Target, a bacterial DUF86 domain-containing protein: MTAFDRMLLAEKVAAVERHLSRVESRLPGEPAQFTPGTDSSDAVILHLWQAVQIVIDLALAACIHFKLGTPASYAEAFRLLADDGKLEKELAERLVLAAGFRNAVAHAYERLDMERVYRAARNGPADLRAFLGALAGKVRS

Starting antibody Fv, with heavy and light chains each numbered sequentially: VH: QVQLQESGPGLVKPSQTLSLTCSFSGFSLTRSGPGIGWIRQPSGKGLEWLAHINSGNDKFYNPSLKSRLTISKDTSKNQVSLKITSVTAADTAVYFCAHSPSSYLKYNYWGQGTLVTVSS VL: DIQMTQSTSSLSASVGDRVTITCRASQSISFALNWYQQKPGKAVKLLIYYGIVLQSGVPSRFSGSGSGTDYTLTISSLQQEDFATYFCQQAYTTSSTFGQGTKLEIK

All structures and outcomes were computed rather than measured, with each effect judged by comparing predicted interfaces.

## Candidate 1: light S30N

Light S30, in CDR-L1, only grazed target G133. Swapped into the starting design, the S30N mutation boosted predicted binding to the target. The asparagine rested against G133 and hydrogen-bonded to the backbone of target A130 and A134, while light Y50 gained hydrogen bonds to target E17 and R129. The longer amide probably reached helix backbone that serine could not. This candidate became the working design.

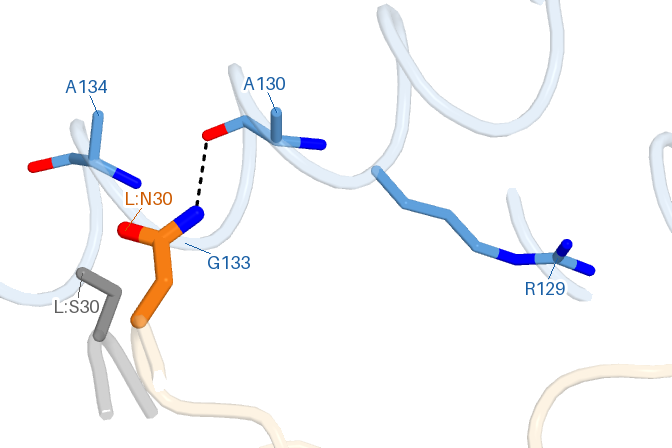
Light S30N beside target R129, A130, G133 and A134, with the old side chain in gray, the new one in orange and target residues in blue. Only one of the repeated predictions is pictured each time, with dashes for its possible hydrogen bonds; the text follows the consensus of the predictions, so the two can differ.

## Candidate 2: light V53E

Light V53, in CDR-L2, lay against target A10, V13 and A14. The modelled interaction between the target and the V53E variant suffered badly. No reliable pose emerged, so the glutamate's contacts were unknown. A charged group would probably have had to shed water against this nonpolar patch with little in return. Valine was kept.

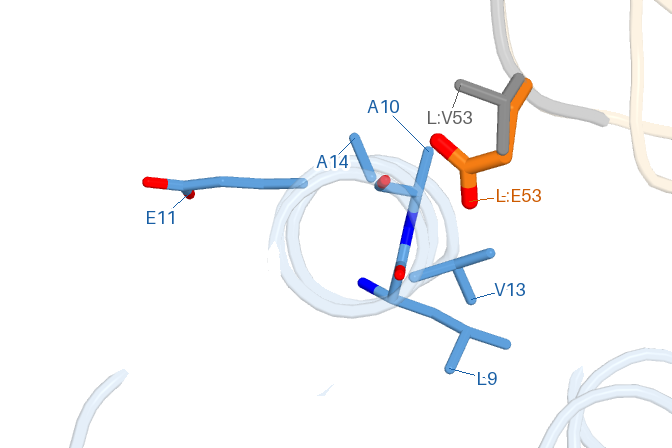
Light V53E, laid onto the earlier design's pose, with target L9, A10, E11, V13 and A14.

## Candidate 3: heavy Y104Q

Heavy Y104, in CDR-H3, leaned on target R129. For predicted binding, Y104Q was strongly detrimental, and the variant could not be placed on the target with confidence. An aromatic ring offers arginine a broad, electron-rich face, which a flexible amide probably could not replace. The working design kept its tyrosine.

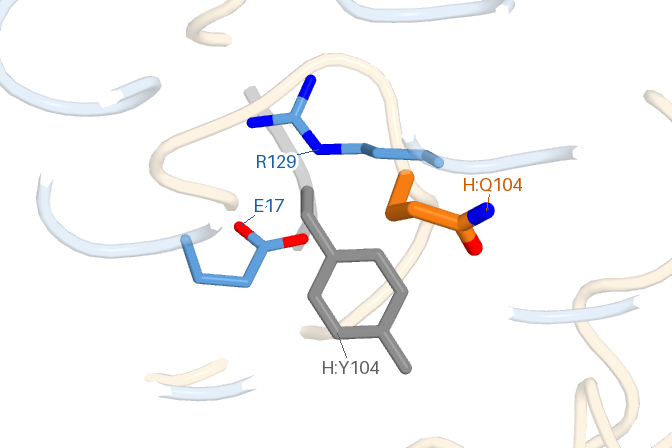
Heavy Y104Q with target E17 and R129.

## Candidate 4: heavy S102Y

Heavy S102, also in CDR-H3, hydrogen-bonded to target E17 and sat against target S21. Introduced into the working design, S102Y severely impaired predicted binding. The complex was too uncertain for new contacts to be assigned. Tyrosine retains a hydroxyl but carries it at the far end of a ring, probably too far out for this close approach to the helix. The mutation was dropped.

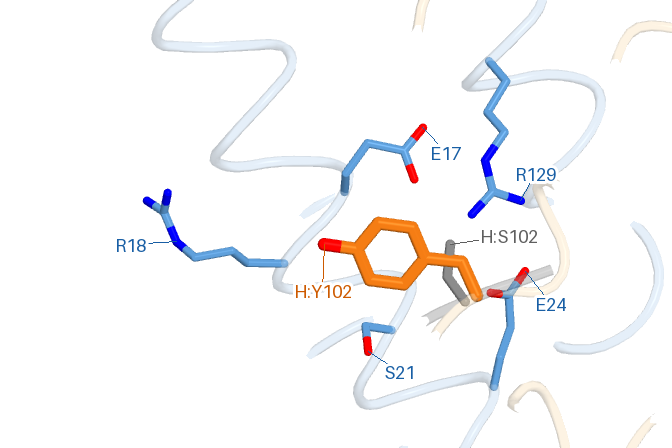
Heavy S102Y with target E17, R18, S21, E24 and R129.

## Candidate 5: heavy S102K

The same heavy-chain serine, in contact with target E17 and S21, was changed to lysine. The computed interaction between the target and the S102K variant suffered greatly, and no dependable binding geometry was found. Lysine could in principle have paired with target E17, but its length, and perhaps repulsion from nearby target R129, may have outweighed that attraction. Serine stayed.

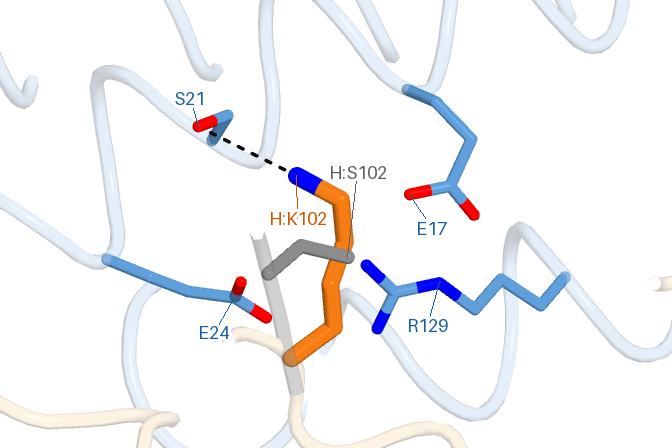
Heavy S102K with target E17, S21, E24 and R129.

## Candidate 6: light I52V

Light I52, in CDR-L2, touched target L9 and A10. For modelled binding, I52V was highly detrimental, leaving the Fv's position on the target unresolved. Valine is just one carbon smaller, and the lost reach may have loosened the nonpolar packing, although there were no contacts to explain so large an effect. Isoleucine was retained.

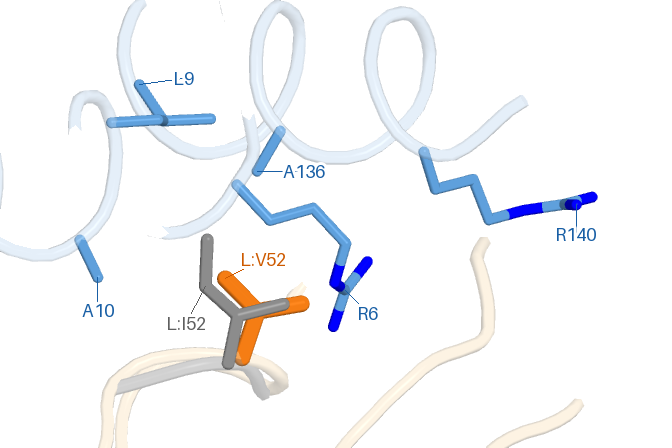
Light I52V with target R6, L9, A10, A136 and R140.

## Candidate 7: heavy S102G and Y104F

Heavy S102 engaged target E17 and S21, and heavy Y104 lay against target R129. Swapped into the working design together, S102G and Y104F sharply impaired predicted binding. No trustworthy pose resulted. Each mutation removed a hydroxyl, and glycine may also have made CDR-H3 more flexible, but their shares of the loss could not be separated. Neither was carried forward.

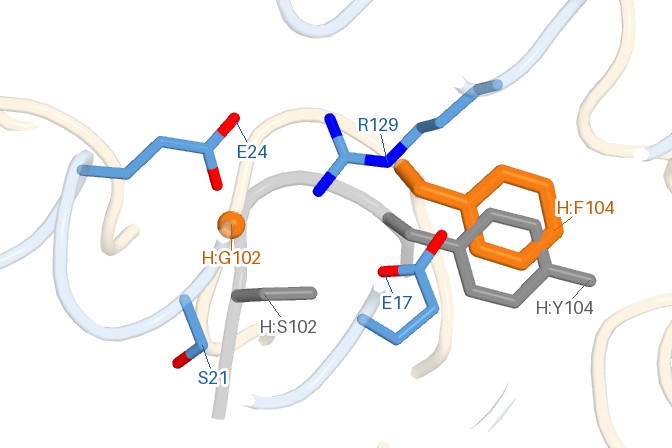
Heavy S102G and Y104F with target E17, S21, E24 and R129.

## Candidate 8: light F31G

Light F31, in CDR-L1, rested on target A136 and G137. The predicted interaction between the target and the F31G variant benefited. Glycine itself only brushed target G133, but light Y50 now reached target L132 and light I52 reached target A136. Light N30 shifted its packing from target G133 to A134 while losing its hydrogen bond there, and light Y50 lost its bond to target R129. The bulky nonpolar ring had probably kept its neighbors from settling against this helix. This candidate became the working design.

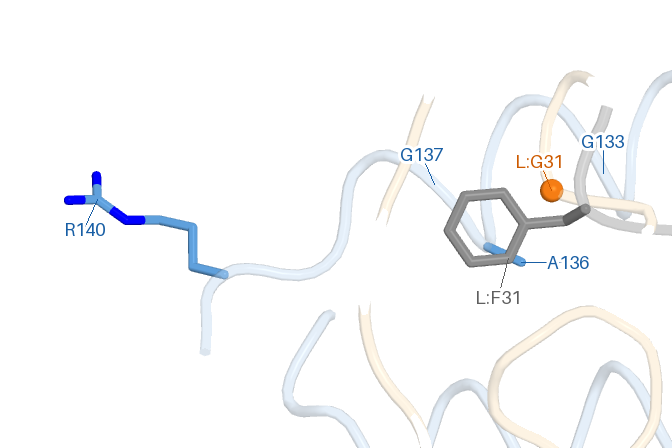
Light F31G with target G133, A136, G137 and R140.

## Candidate 9: light G31N

Light G31 made only glancing contact with target G133. For predicted binding, G31N was strongly beneficial. The asparagine fitted against target G133 and A136, and light N30 moved back onto G133 and recovered its hydrogen bond to the backbone of target A134. A modest polar side chain seemed to fill space that glycine left empty without the crowding of phenylalanine. The mutation joined the working design.

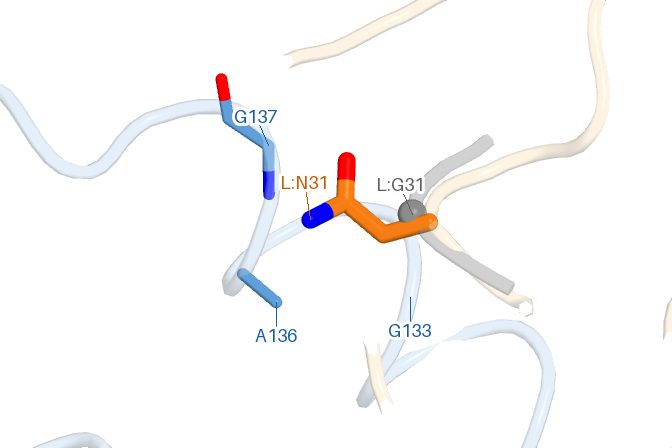
Light G31N with target G133, A136 and G137.

## Candidate 10: heavy R31T and S55G

Heavy R31, in CDR-H1, lay along target S25 and R26, whereas heavy S55, in CDR-H2, had no persistent target contact. Introduced together, R31T and S55G boosted computed binding. The threonine still touched target S25 and hydrogen-bonded to the backbone of target E24, while the glycine made no regular contact. Hydrogen bonds from heavy S32 to the target E24 backbone and from the heavy P101 backbone to target S21 were lost. The threonine's new bond may have helped, but so may a change in CDR-H2 flexibility, and neither mutation was tested alone. Both entered the working design.

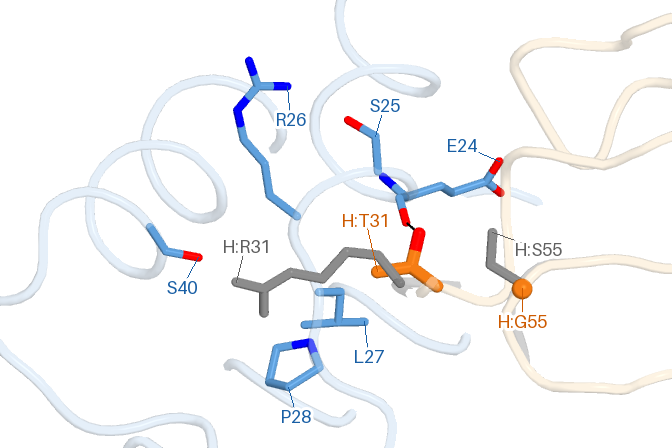
Heavy R31T and S55G with target E24, S25, R26, L27, P28 and S40.

## Candidate 11: heavy Y104N and light Y49F

Heavy Y104 contacted target R129, and light Y49, a framework residue, contacted target E17. The modelled interaction between the target and the variant carrying Y104N and Y49F suffered. Heavy N104 still touched target R129 and hydrogen-bonded to E17, and light F49 met target A14 and E17. However, heavy S102 lost its bond to E17, and light I52 came away from target L9 and A10. The rearrangement apparently cost more than it gained, though neither mutation could be singled out. Both were dropped.

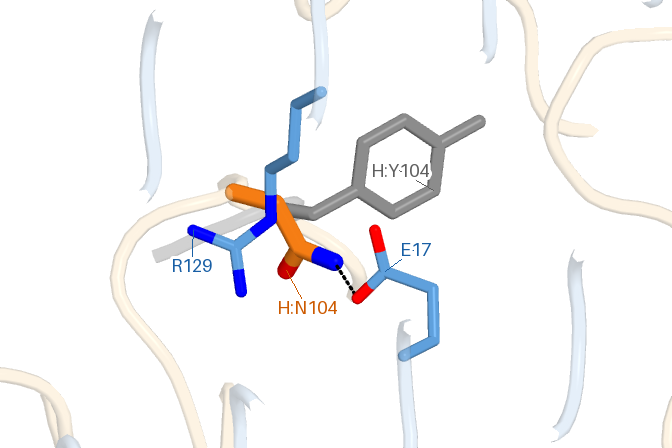
Heavy Y104N with target E17 and R129.

## Candidate 12: heavy S102W

In the working design, heavy S102 now hydrogen-bonded to both target E17 and R129 while touching S21. For predicted binding, S102W was severely detrimental. Tryptophan lay against target E17 and S21 and hydrogen-bonded to S21, but made neither of the serine's bonds. CDR-H1 gained backbone bonds to target L27 and G29, while light Y49, Y50 and V53 lost contact with target E17, L132 and A14, respectively. The large ring probably tilted the Fv, in keeping with the poor showing of tyrosine and lysine here. Serine was kept.

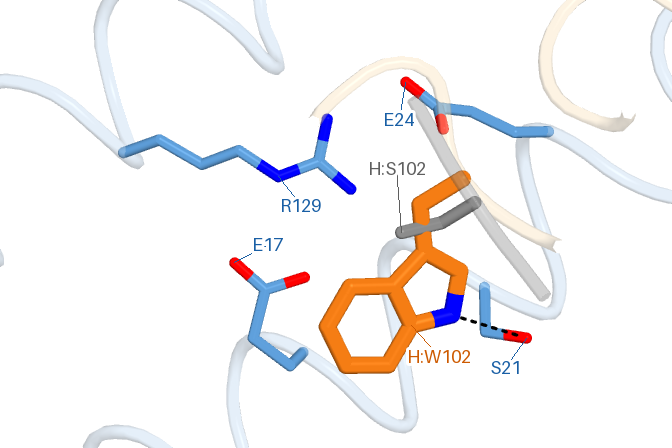
Heavy S102W with target E17, S21, E24 and R129.

## Candidate 13: heavy N108Q and light N30S

Heavy N108, in CDR-H3, made no lasting contact with the target. Light N30 hydrogen-bonded to the backbone of target A130 and A134 and rested on G133. Swapped into the working design, N108Q and N30S impaired predicted binding. The glutamine likewise found no stable partner, and the serine merely skimmed target A130, G133 and A134. The lost backbone bonds were a plausible cause, but this pair alone could not establish that. Neither mutation was adopted.

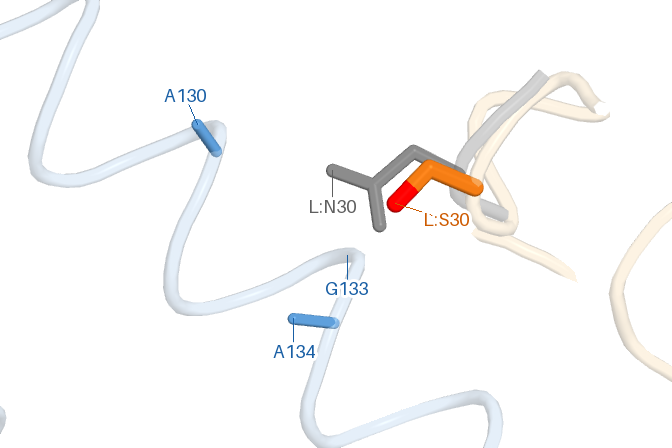
Light N30S with target A130, G133 and A134.

## Candidate 14: light N30S

Light N30, with the same hold on target A130, G133 and A134, was next mutated by itself. The computed interaction between the target and the N30S variant suffered. Serine again made only faint contact and no backbone hydrogen bonds. This mutation was therefore unfavorable without heavy N108Q, supporting the inference from candidate 1 that the amide's reach mattered. Asparagine stayed.

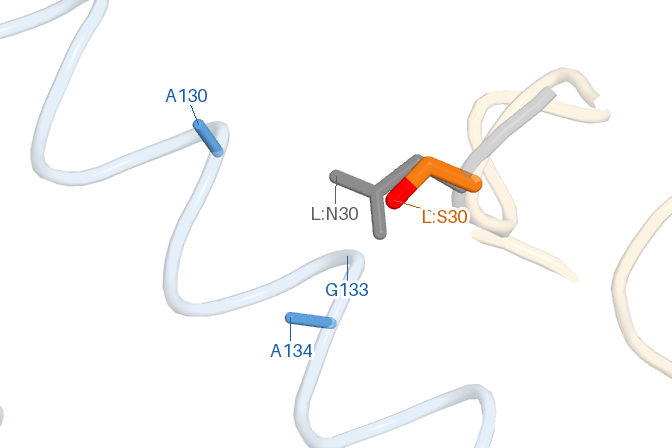
Light N30S as a single mutation, beside target A130, G133 and A134.

## Candidate 15: light N31L

Light N31 sat against target G133 and A136. For modelled binding, N31L was strongly detrimental. Leucine touched only target A136, light N30 lost its bond to the target A130 backbone, and heavy S102 lost its contact with target S21 and its bond to R129. New backbone bonds from CDR-H1 did not compensate. Leucine is similar in shape to asparagine but bulkier and nonpolar, so, as with phenylalanine, the site seemed to disfavor hydrophobic bulk. The mutation was dropped.

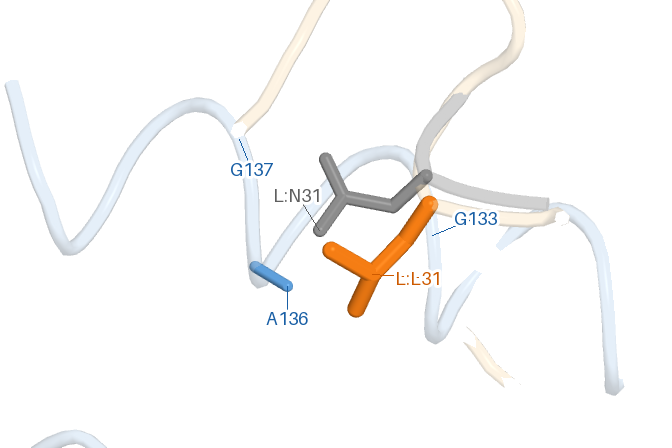
Light N31L with target G133, A136 and G137.

## The final design and what the predictions favored

The best design overall was candidate 10: VH: QVQLQESGPGLVKPSQTLSLTCSFSGFSLTTSGPGIGWIRQPSGKGLEWLAHINGGNDKFYNPSLKSRLTISKDTSKNQVSLKITSVTAADTAVYFCAHSPSSYLKYNYWGQGTLVTVSS VL: DIQMTQSTSSLSASVGDRVTITCRASQSINNALNWYQQKPGKAVKLLIYYGIVLQSGVPSRFSGSGSGTDYTLTISSLQQEDFATYFCQQAYTTSSTFGQGTKLEIK

It differed from the start by light S30N and F31N and heavy R31T and S55G. Its predicted binding was far better than that of the starting design, and its interface was modelled with confidence.

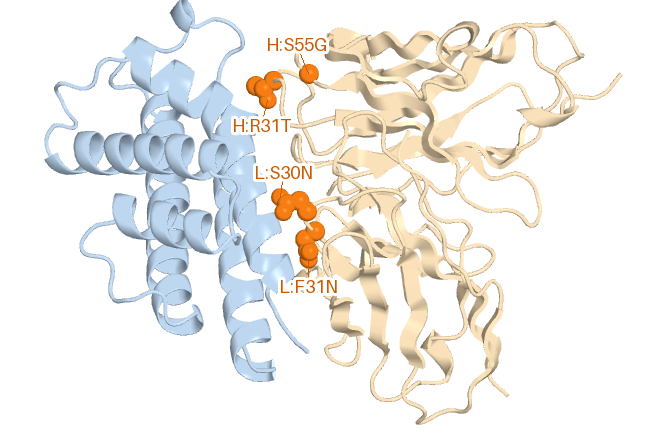
The whole final complex, with the target in pale blue, the binder in pale orange and side chains that differ from the start as orange spheres.

Around target E17, E24 and R129, the predictions favored small hydroxyl side chains flanked by aromatic rings. Heavy S102 bonded to target E17 and R129, heavy S103 to E24 and R129, and light Y50 to E17 and R129, with heavy Y104 and light Y49 packed alongside. Nearby, heavy T31 and P34 covered target S25, although threonine was only assessed together with heavy G55.

On the nonpolar patch of target L9, A10, V13 and A14, they favored branched hydrophobic residues, with isoleucine at light 52 and valine at light 53. Along the alanine- and glycine-rich helix face from target A130 to G137, they favored compact amides: light N30 to reach the backbone and light N31 to fit beside it.

The predictions argued against long or bulky residues at heavy 102, trading the ring at heavy 104 for an amide, shortening light 30 or 52, placing a negative charge at light 53, and hydrophobic bulk at light 31.